# Variants of a minibinder against a Flaviflexus NUDIX protein

The target was a NUDIX domain-containing protein from Flaviflexus.

Target sequence: MSGDDEWTLGPDGLLERTAARIVMFDPSGRLFLLRGHDSEDPDHTWWFTPGGGLDVGEDPHVGAARELFEETGLVVDPGRLVGPVLERTAVFRFTYQNRRQFEEFFLLHVDEHEAHAVGSWNQDNLTELERDVLDEVAWWTVDEIERAQGNGTHIYPIAIARLARSWWGGWDGTLSRINEP

Starting binder sequence: DDDDEANALTPAERARLMRLARRMARRLIEGAPQDGATMDQIRRRVRNVFRPEFKARDDRRVLERYLDNL

The two are predicted to dock like this:
């Protein structure tokens, strides 16, 4: 059983997990996002960055690269990931239990070939089950993200448009920290 | 029995289907409507999608163990 599903009890009684995520820029400054969905509630969709839970003891750069490969087929050397640039705490609230995820975000700049490859990979060979389960993907400009959030589209992190603008011009080395509900 | 053997997933198929099931569960947890959702609802949703693919008893046991520990 992989450690990426491991939830551990934290000091305040919430189950907790660590994750690593990637803010991935193409050469024009678009971000690559995935769209989650719930087949039993088709109006409920949300967009988020590549990444996911870390295995116990896994280096966050290695875990982020592993998740990117699983989501897109793109192989990157973990050394290409810059950061962490952001630590985000997310709380997932359920009746009778809450769960907390501590996320580290890294930057990745891909070239045109890589950007084209990730945009088409998951769609070509999908079974009917995979189409129902897997995330859709898209490249978003930062302005498109901001406009969509203003129209009620759920895109995470909530702060992503502001932060991506600051990182696109070159990250200044400051680790940001946010808590988002 | 012989029906379980005929329905058994190869190790590669089972690993792939479990990866998809875990991915679905993680996405539902991360994106769940925060009001009114329960972990039992998430378990049920993943089970409904994947139980038809896990026909043999040993395969089904793997899926159910994961969901029980979710």
């Amino acid at each position: 059983m992989s450690g990426d599903d491991e939830w551990t009890l934290g000091p305040d009684g919430l189950l907790e997990r660590t994750a690593a995520r990637i803010v991935m820029f193409d050469p024009s400054g678009r971000l690559f996002l995935l769209r989650g969905h719930d087949s039993e509630d088709p109006d409920h969709t949300w967009w988020f960055t590549p990444g996911g839970g870390l295995d116990v003891g896994e280096d966050p750069h290695v875990g982020a690269a592993r998740e990117l490969f699983e989501e897109t087929g793109l192989v990157v050397d973990p050394g290409r990931l810059v950061g962490p640039v952001l630590e985000r705490t997310a709380v997932f609230r359920f009746t009778y239990q809450n769960r907390r995820q501590f996320e580290e975000f890294f930057l990745l700049h891909v070239d045109e070939h890589e950007a084209h490859a990730v945009g088409s990979w998951n769609q070509d060979n999908l079974t009917e089950l995979e189409r129902d389960v897997l995330d859709e993907v898209a490249w978003w400009t930062v302005d498109e993200i901001e406009r969509a959030q203003g129209n009620g589209t759920h895109i995470y992190p909530i702060a992503i448009a502001r932060l991506a603008r600051s990182w696109w011009g070159g990250w200044d080395g400051t680790l940001s920290r946010i808590n988002e509900p | 029995d012989d029906d379980d053997e005929a329905n058994a997933l190869t190790p590669a198929e089972r690993a792939r289907l479990m990866r998809l099931a875990r991915r679905m569960a993680r996405r539902l947890i991360e994106g769940a409507p925060q009001d009114g959702a329960t972990m039992d609802q998430i378990r049920r949703r993943v089970r409904n999608v994947f139980r038809p693919e896990f026909k043999a008893r040993d395969d089904r046991r793997v899926l159910e163990r994961y969901l029980d520990n979710l």

All structures and outcomes were computed, by scoring predicted interfaces, and none was measured.

## R16A/E30I/Q34S

The R16A/E30I/Q34S mutant was far inferior by the score to the starting design, the first incumbent. On binder helix 2, R16 had formed a salt bridge with target E130, E30 had paired with target R17 and R21, and Q34 had hydrogen-bonded to the backbone of target R93. The mutant could not be placed reliably. Removing complementary charges was a plausible cause, although no single change could be blamed.

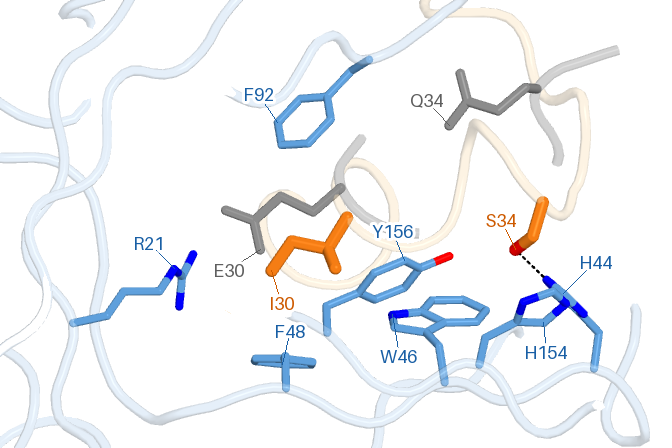
E30I and Q34S, with old side chains gray, new ones orange and target residues, including R21, F92 and H154, blue. Dashes in these pictures mark polar contacts in a single prediction; the text counts only contacts that most of the models share.

## L20Y/Y66I

L20Y/Y66I gave a large predicted loss. Binder L20 had rested against target V133 and L134, whereas Y66, on binder helix 4, had made no lasting contact. No dependable binding mode emerged. Tyrosine may have fitted that hydrophobic patch poorly, or the change at 66 may have disturbed the binder itself.

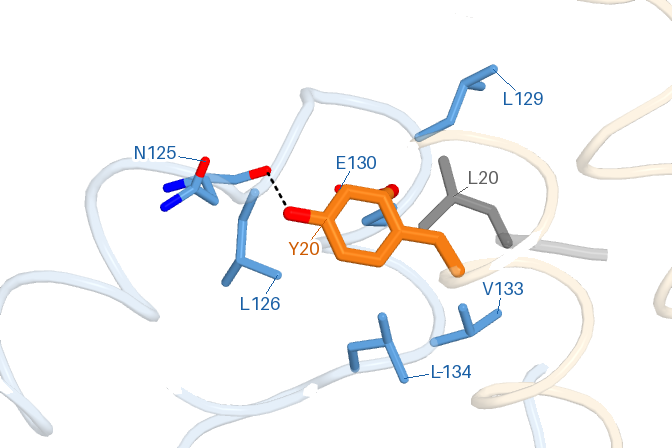
L20Y beside target L129, E130, V133 and L134.

## D35F

D35F was inferior to the incumbent by the score. The binder's aspartate had lacked a regular partner, and the phenylalanine lay against target D38, H44 and W46. However, the binder shifted, and its R23 and R27 gave up contacts with target D135 while forming others. The rearrangement may have cost more than the added packing supplied.

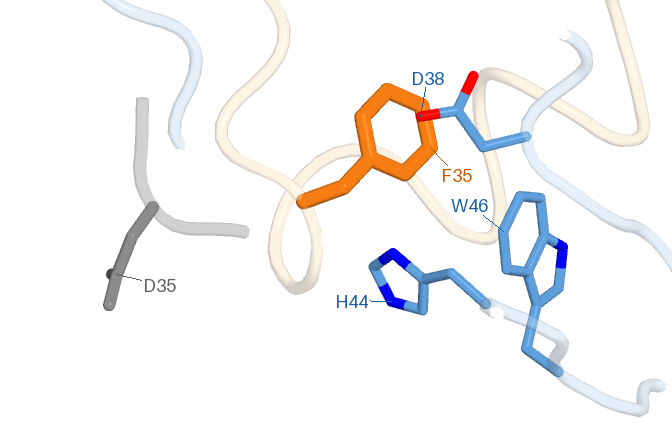
D35F near target D38, H44 and W46, with the old binder laid onto the new pose.

## R19N/E30I/M39G

A large predicted loss followed R19N/E30I/M39G. Binder R19 had only grazed target E70, but E30 had bridged target R17 and R21, and M39, on binder helix 3, had packed against target F94, Q97 and R99. The mutant's placement was uncertain. Both E30I mutants had now fared badly, suggesting that the target's arginines favored an acidic partner, though neither isolated that change.

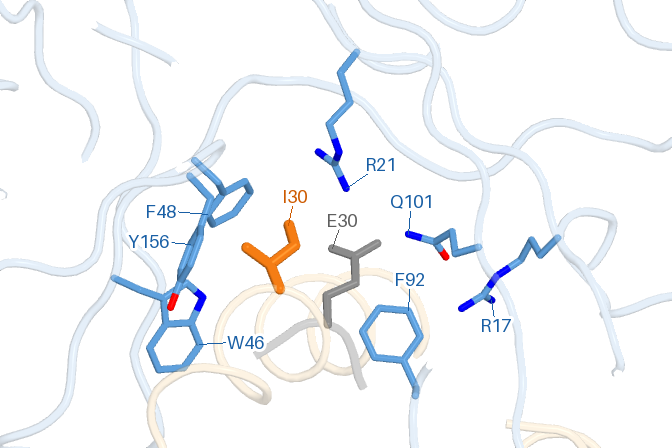
E30I among target R17, R21, F92 and Q101.

## R26S

R26S was superior by the score and became the incumbent. Binder R26 had pressed its positive charge against target R17, whereas the small, neutral serine hydrogen-bonded to target E6 and R17. Nearby, binder R23 exchanged its salt bridge with target D135 for bridges to E67, E70 and E71. Relief of repulsion probably contributed, together with this new pairing.

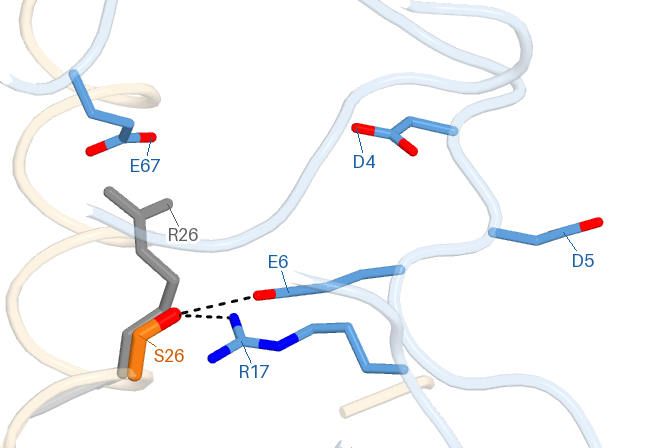
R26S beside target E6, R17 and E67.

## R23Y/S26W/R45N

The R23Y/S26W/R45N mutant scored far below the new incumbent. It removed the charges that had paired binder R23 with target E67, E70 and E71, and binder R45 with target D38 and E40. It also put a bulky ring in place of the hydrogen-bonding serine. Without a trustworthy model of the complex, lost attraction and crowding both remained possible explanations.

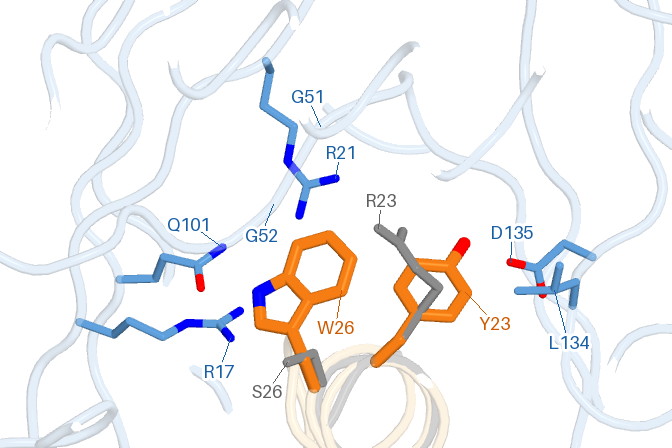
R23Y and S26W laid onto the earlier design's pose, near target R17, R21, L134 and D135.

## R23M/I42R

R23M/I42R produced a large predicted loss. Binder M23 touched target E71 and L134 but could not replace the arginine's salt bridges. Binder R42 still met target F94, as isoleucine had, but brought a charge to a hydrophobic contact. Either mismatch could have explained why retained packing was insufficient.

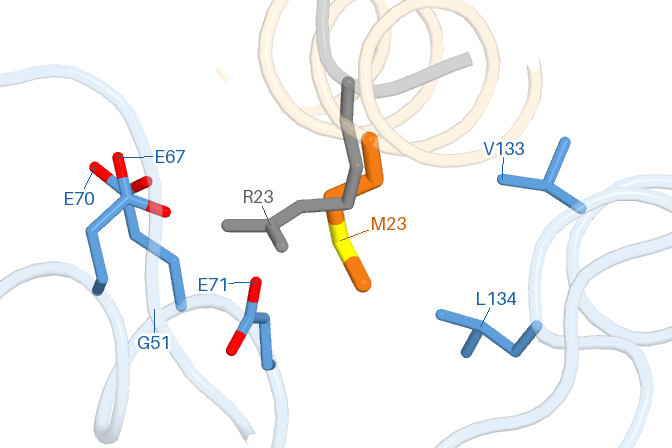
R23M facing target E67, E70, E71 and L134.

## R23K/D35F

R23K/D35F brought a predicted gain, and both changes were carried forward with R26S. Binder K23 kept the bridges to target E67, E70 and E71 and added packing against L134. Binder F35 settled against target H44, W46 and H154, whereas aspartate had merely brushed R93 and T95. Since D35F alone had been unfavorable in the starting design, its value appeared to depend on context, perhaps on binder K23, S26 or both.

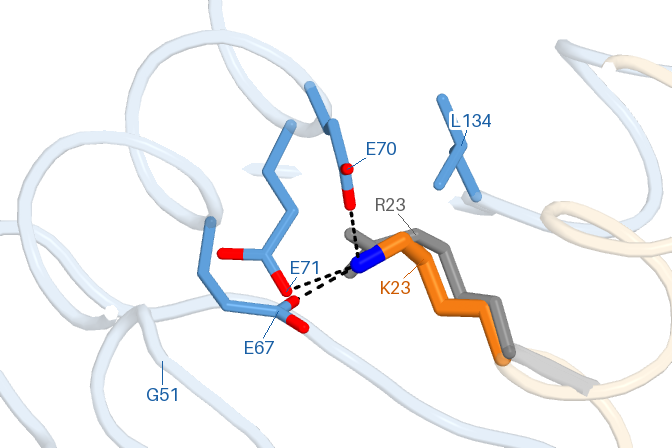
R23K beside target E67, E70, E71 and L134.

## R16K/R27E/R45N

By the score, R16K/R27E/R45N was far inferior. Binder R27 had paired with target E71, packed against F48 and hydrogen-bonded to the backbone of V133 and L134. Reversing its charge probably introduced repulsion, but the mutant had no reliable pose in which to check this. R45N also removed a positive charge near target D38, while R16K preserved one near E130.

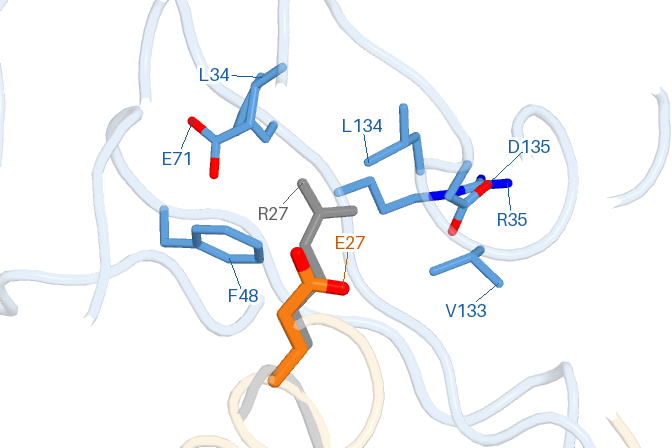
R27E laid onto the earlier design's pose, among target F48, E71, V133 and L134.

## A37L

A37L left the score essentially unchanged and was not retained. Alanine in this binder loop had only skimmed target F94, and leucine made similarly marginal contact with D38 and F94. The larger side chain apparently found little surface to bury.

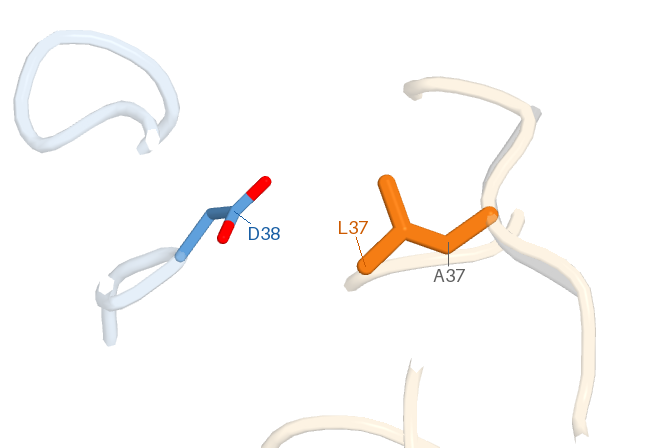
A37L next to target D38.

## A32G

The A32G mutant scored about level with the incumbent, which stayed in place. Losing the methyl group weakened packing against target W46, while binder R19 gained a bridge to target E70 and binder I29 reached target R99. These small differences may have offset one another.

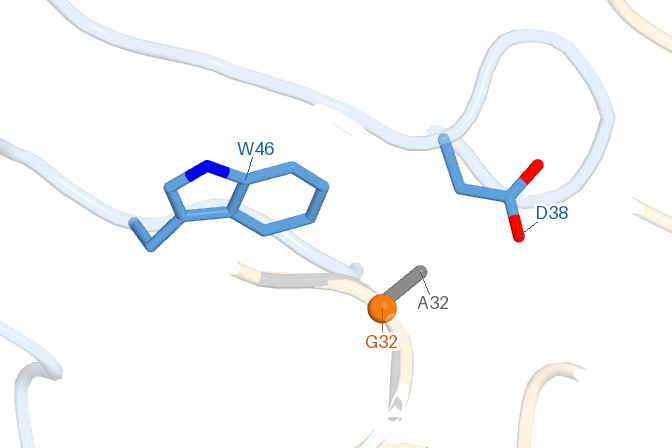
A32G near target D38 and W46.

## L20R/A37T

L20R/A37T was inferior by the score. Binder L20 had packed against target L129, E130 and V133. Arginine instead formed a salt bridge with E130, while binder R16 lost its own, and binder T37 hydrogen-bonded to target D38. The mutant seemed to have sacrificed hydrophobic packing merely to exchange one bridge for another.

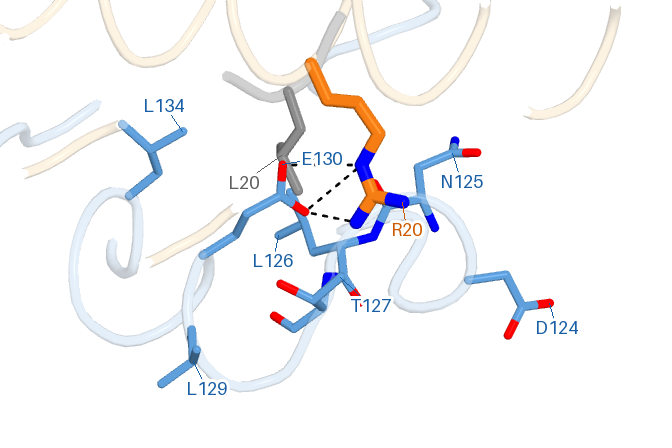
L20R among target N125, L126, L129 and E130.

## T38Y

T38Y resulted in a predicted loss. The binder's loop threonine had scarcely reached target F94, whereas tyrosine packed against T95 and Y96. Elsewhere, binder P33, F35 and N48 lost contacts with target F94, H154 and E40, respectively, suggesting that accommodating the ring disturbed more useful interactions.

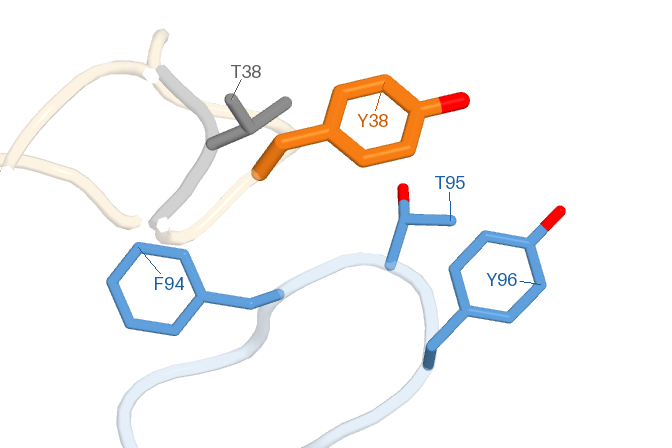
T38Y beside target F94, T95 and Y96.

## L20R/K23R/A37F

The L20R/K23R/A37F mutant was inferior to the incumbent by the score. Binder R20 again replaced R16 as the partner of target E130 and abandoned leucine's contacts with target L129 and V133. Binder R23 kept the glutamate bridges but left target L134, and binder F37 met target D38 and the T95 backbone. The recurring pattern implicated L20R without isolating it.

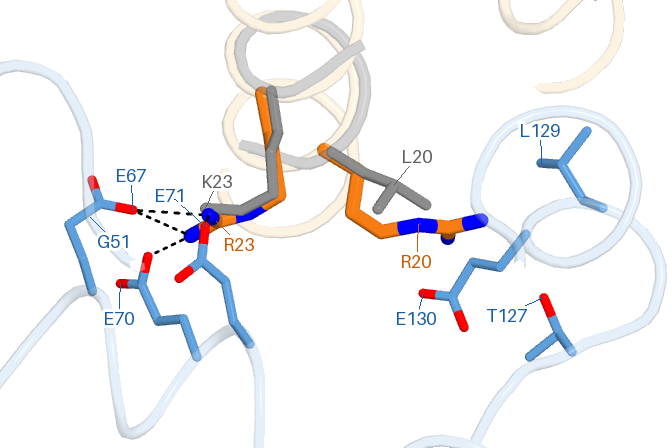
K23R and L20R near target E67, E70, E71 and E130.

## A32G/Q34A/A37L

A32G/Q34A/A37L was superior by the score and replaced the incumbent. Binder A34 stayed against target H154 but lacked glutamine's hydrogen bond to Y156. Binder L37 now packed against target D38, G32 drew away from target W46, and F35 added target T45. A32G and A37L had each been neutral alone, so the gain presumably arose from Q34A or from the combination. The contacts did not clearly explain it.

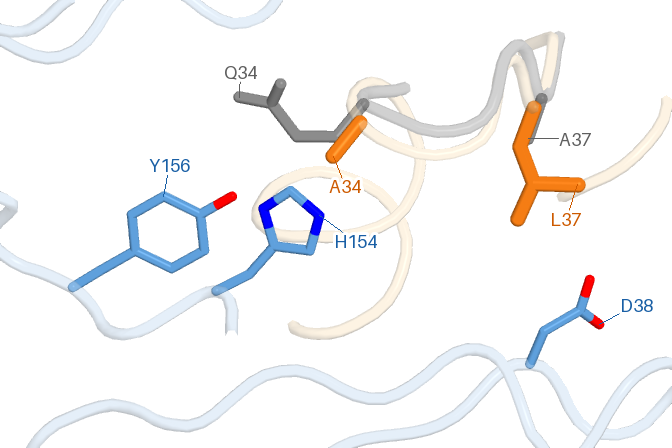
Q34A and A37L beside target D38, H154 and Y156.

## R44M

R44M made no appreciable difference to the score and was set aside. Methionine lost the arginine's salt bridge to target E40 and found no other partner, and binder R45 and N48 also lost polar contacts with E40. Those interactions therefore seemed to contribute little.

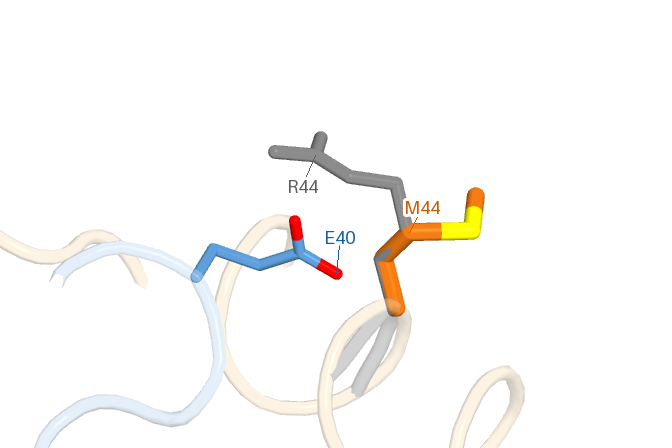
R44M near target E40.

## G31Y

G31Y yielded neither a clear predicted gain nor a loss, and the incumbent stood. Binder G31 had hardly touched target W46, whereas tyrosine packed against W46, F48 and Y156. Binder A34 and F35 lost contacts with target H154 and T45, respectively, which may have cancelled the benefit.

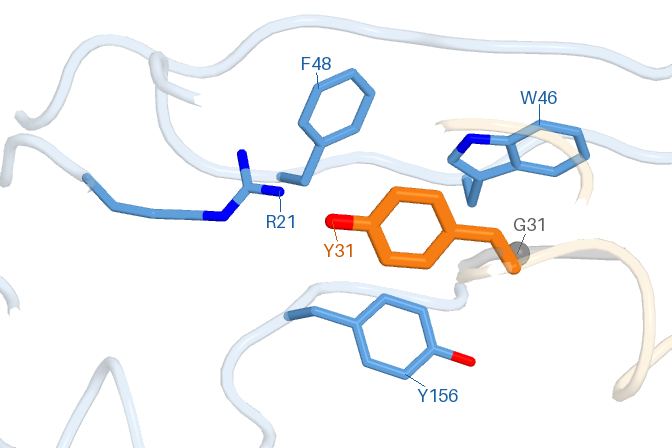
G31Y among target R21, W46, F48 and Y156.

## R23K/R26S/A32G/Q34A/D35F/A37L

The best design overall carried R23K/R26S/A32G/Q34A/D35F/A37L. It was far superior to the start by the score, and its interface was predicted with confidence.

Final sequence: DDDDEANALTPAERARLMRLARKMASRLIEGGPAFGLTMDQIRRRVRNVFRPEFKARDDRRVLERYLDNL

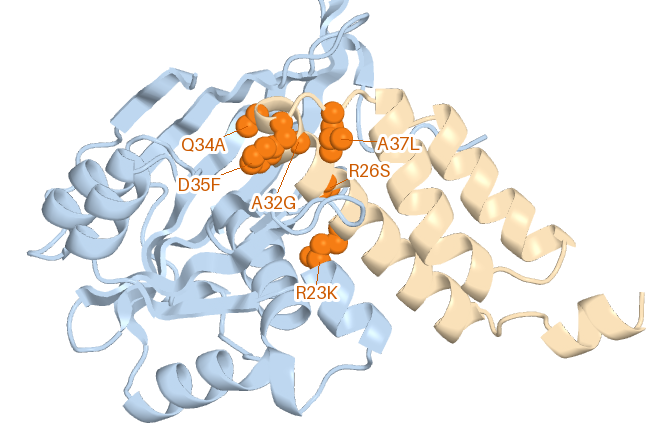
The whole final complex, with the target pale blue, the binder pale orange and side chains that differ from the start as orange spheres.

The predictions favored an interface carried by binder helix 2, with charges matched locally to the target. That meant a cation at 23 for target E67, E70 and E71, a small polar residue at 26 beside target R17, arginine at 27 near target F48 and L134, and an acid at 30 for target R17 and R21. Of these, only position 26 was tested alone. Favored hydrophobic contacts joined binder L20 to target L129 and V133, binder I29, M39 and I42 to target F94 and, in a suitable background, binder F35 to target H44, W46 and H154. Small residues at binder 32 and 34 were favored jointly with leucine at 37, while positions 31 and 44 tolerated the changes tried.

The predictions argued against a bulky or positive residue at binder 26, removing or reversing the charges at 23, 27 and 30, putting arginine at hydrophobic positions 20 and 42, and adding a ring, as at 38, whose new contacts came at the expense of established ones.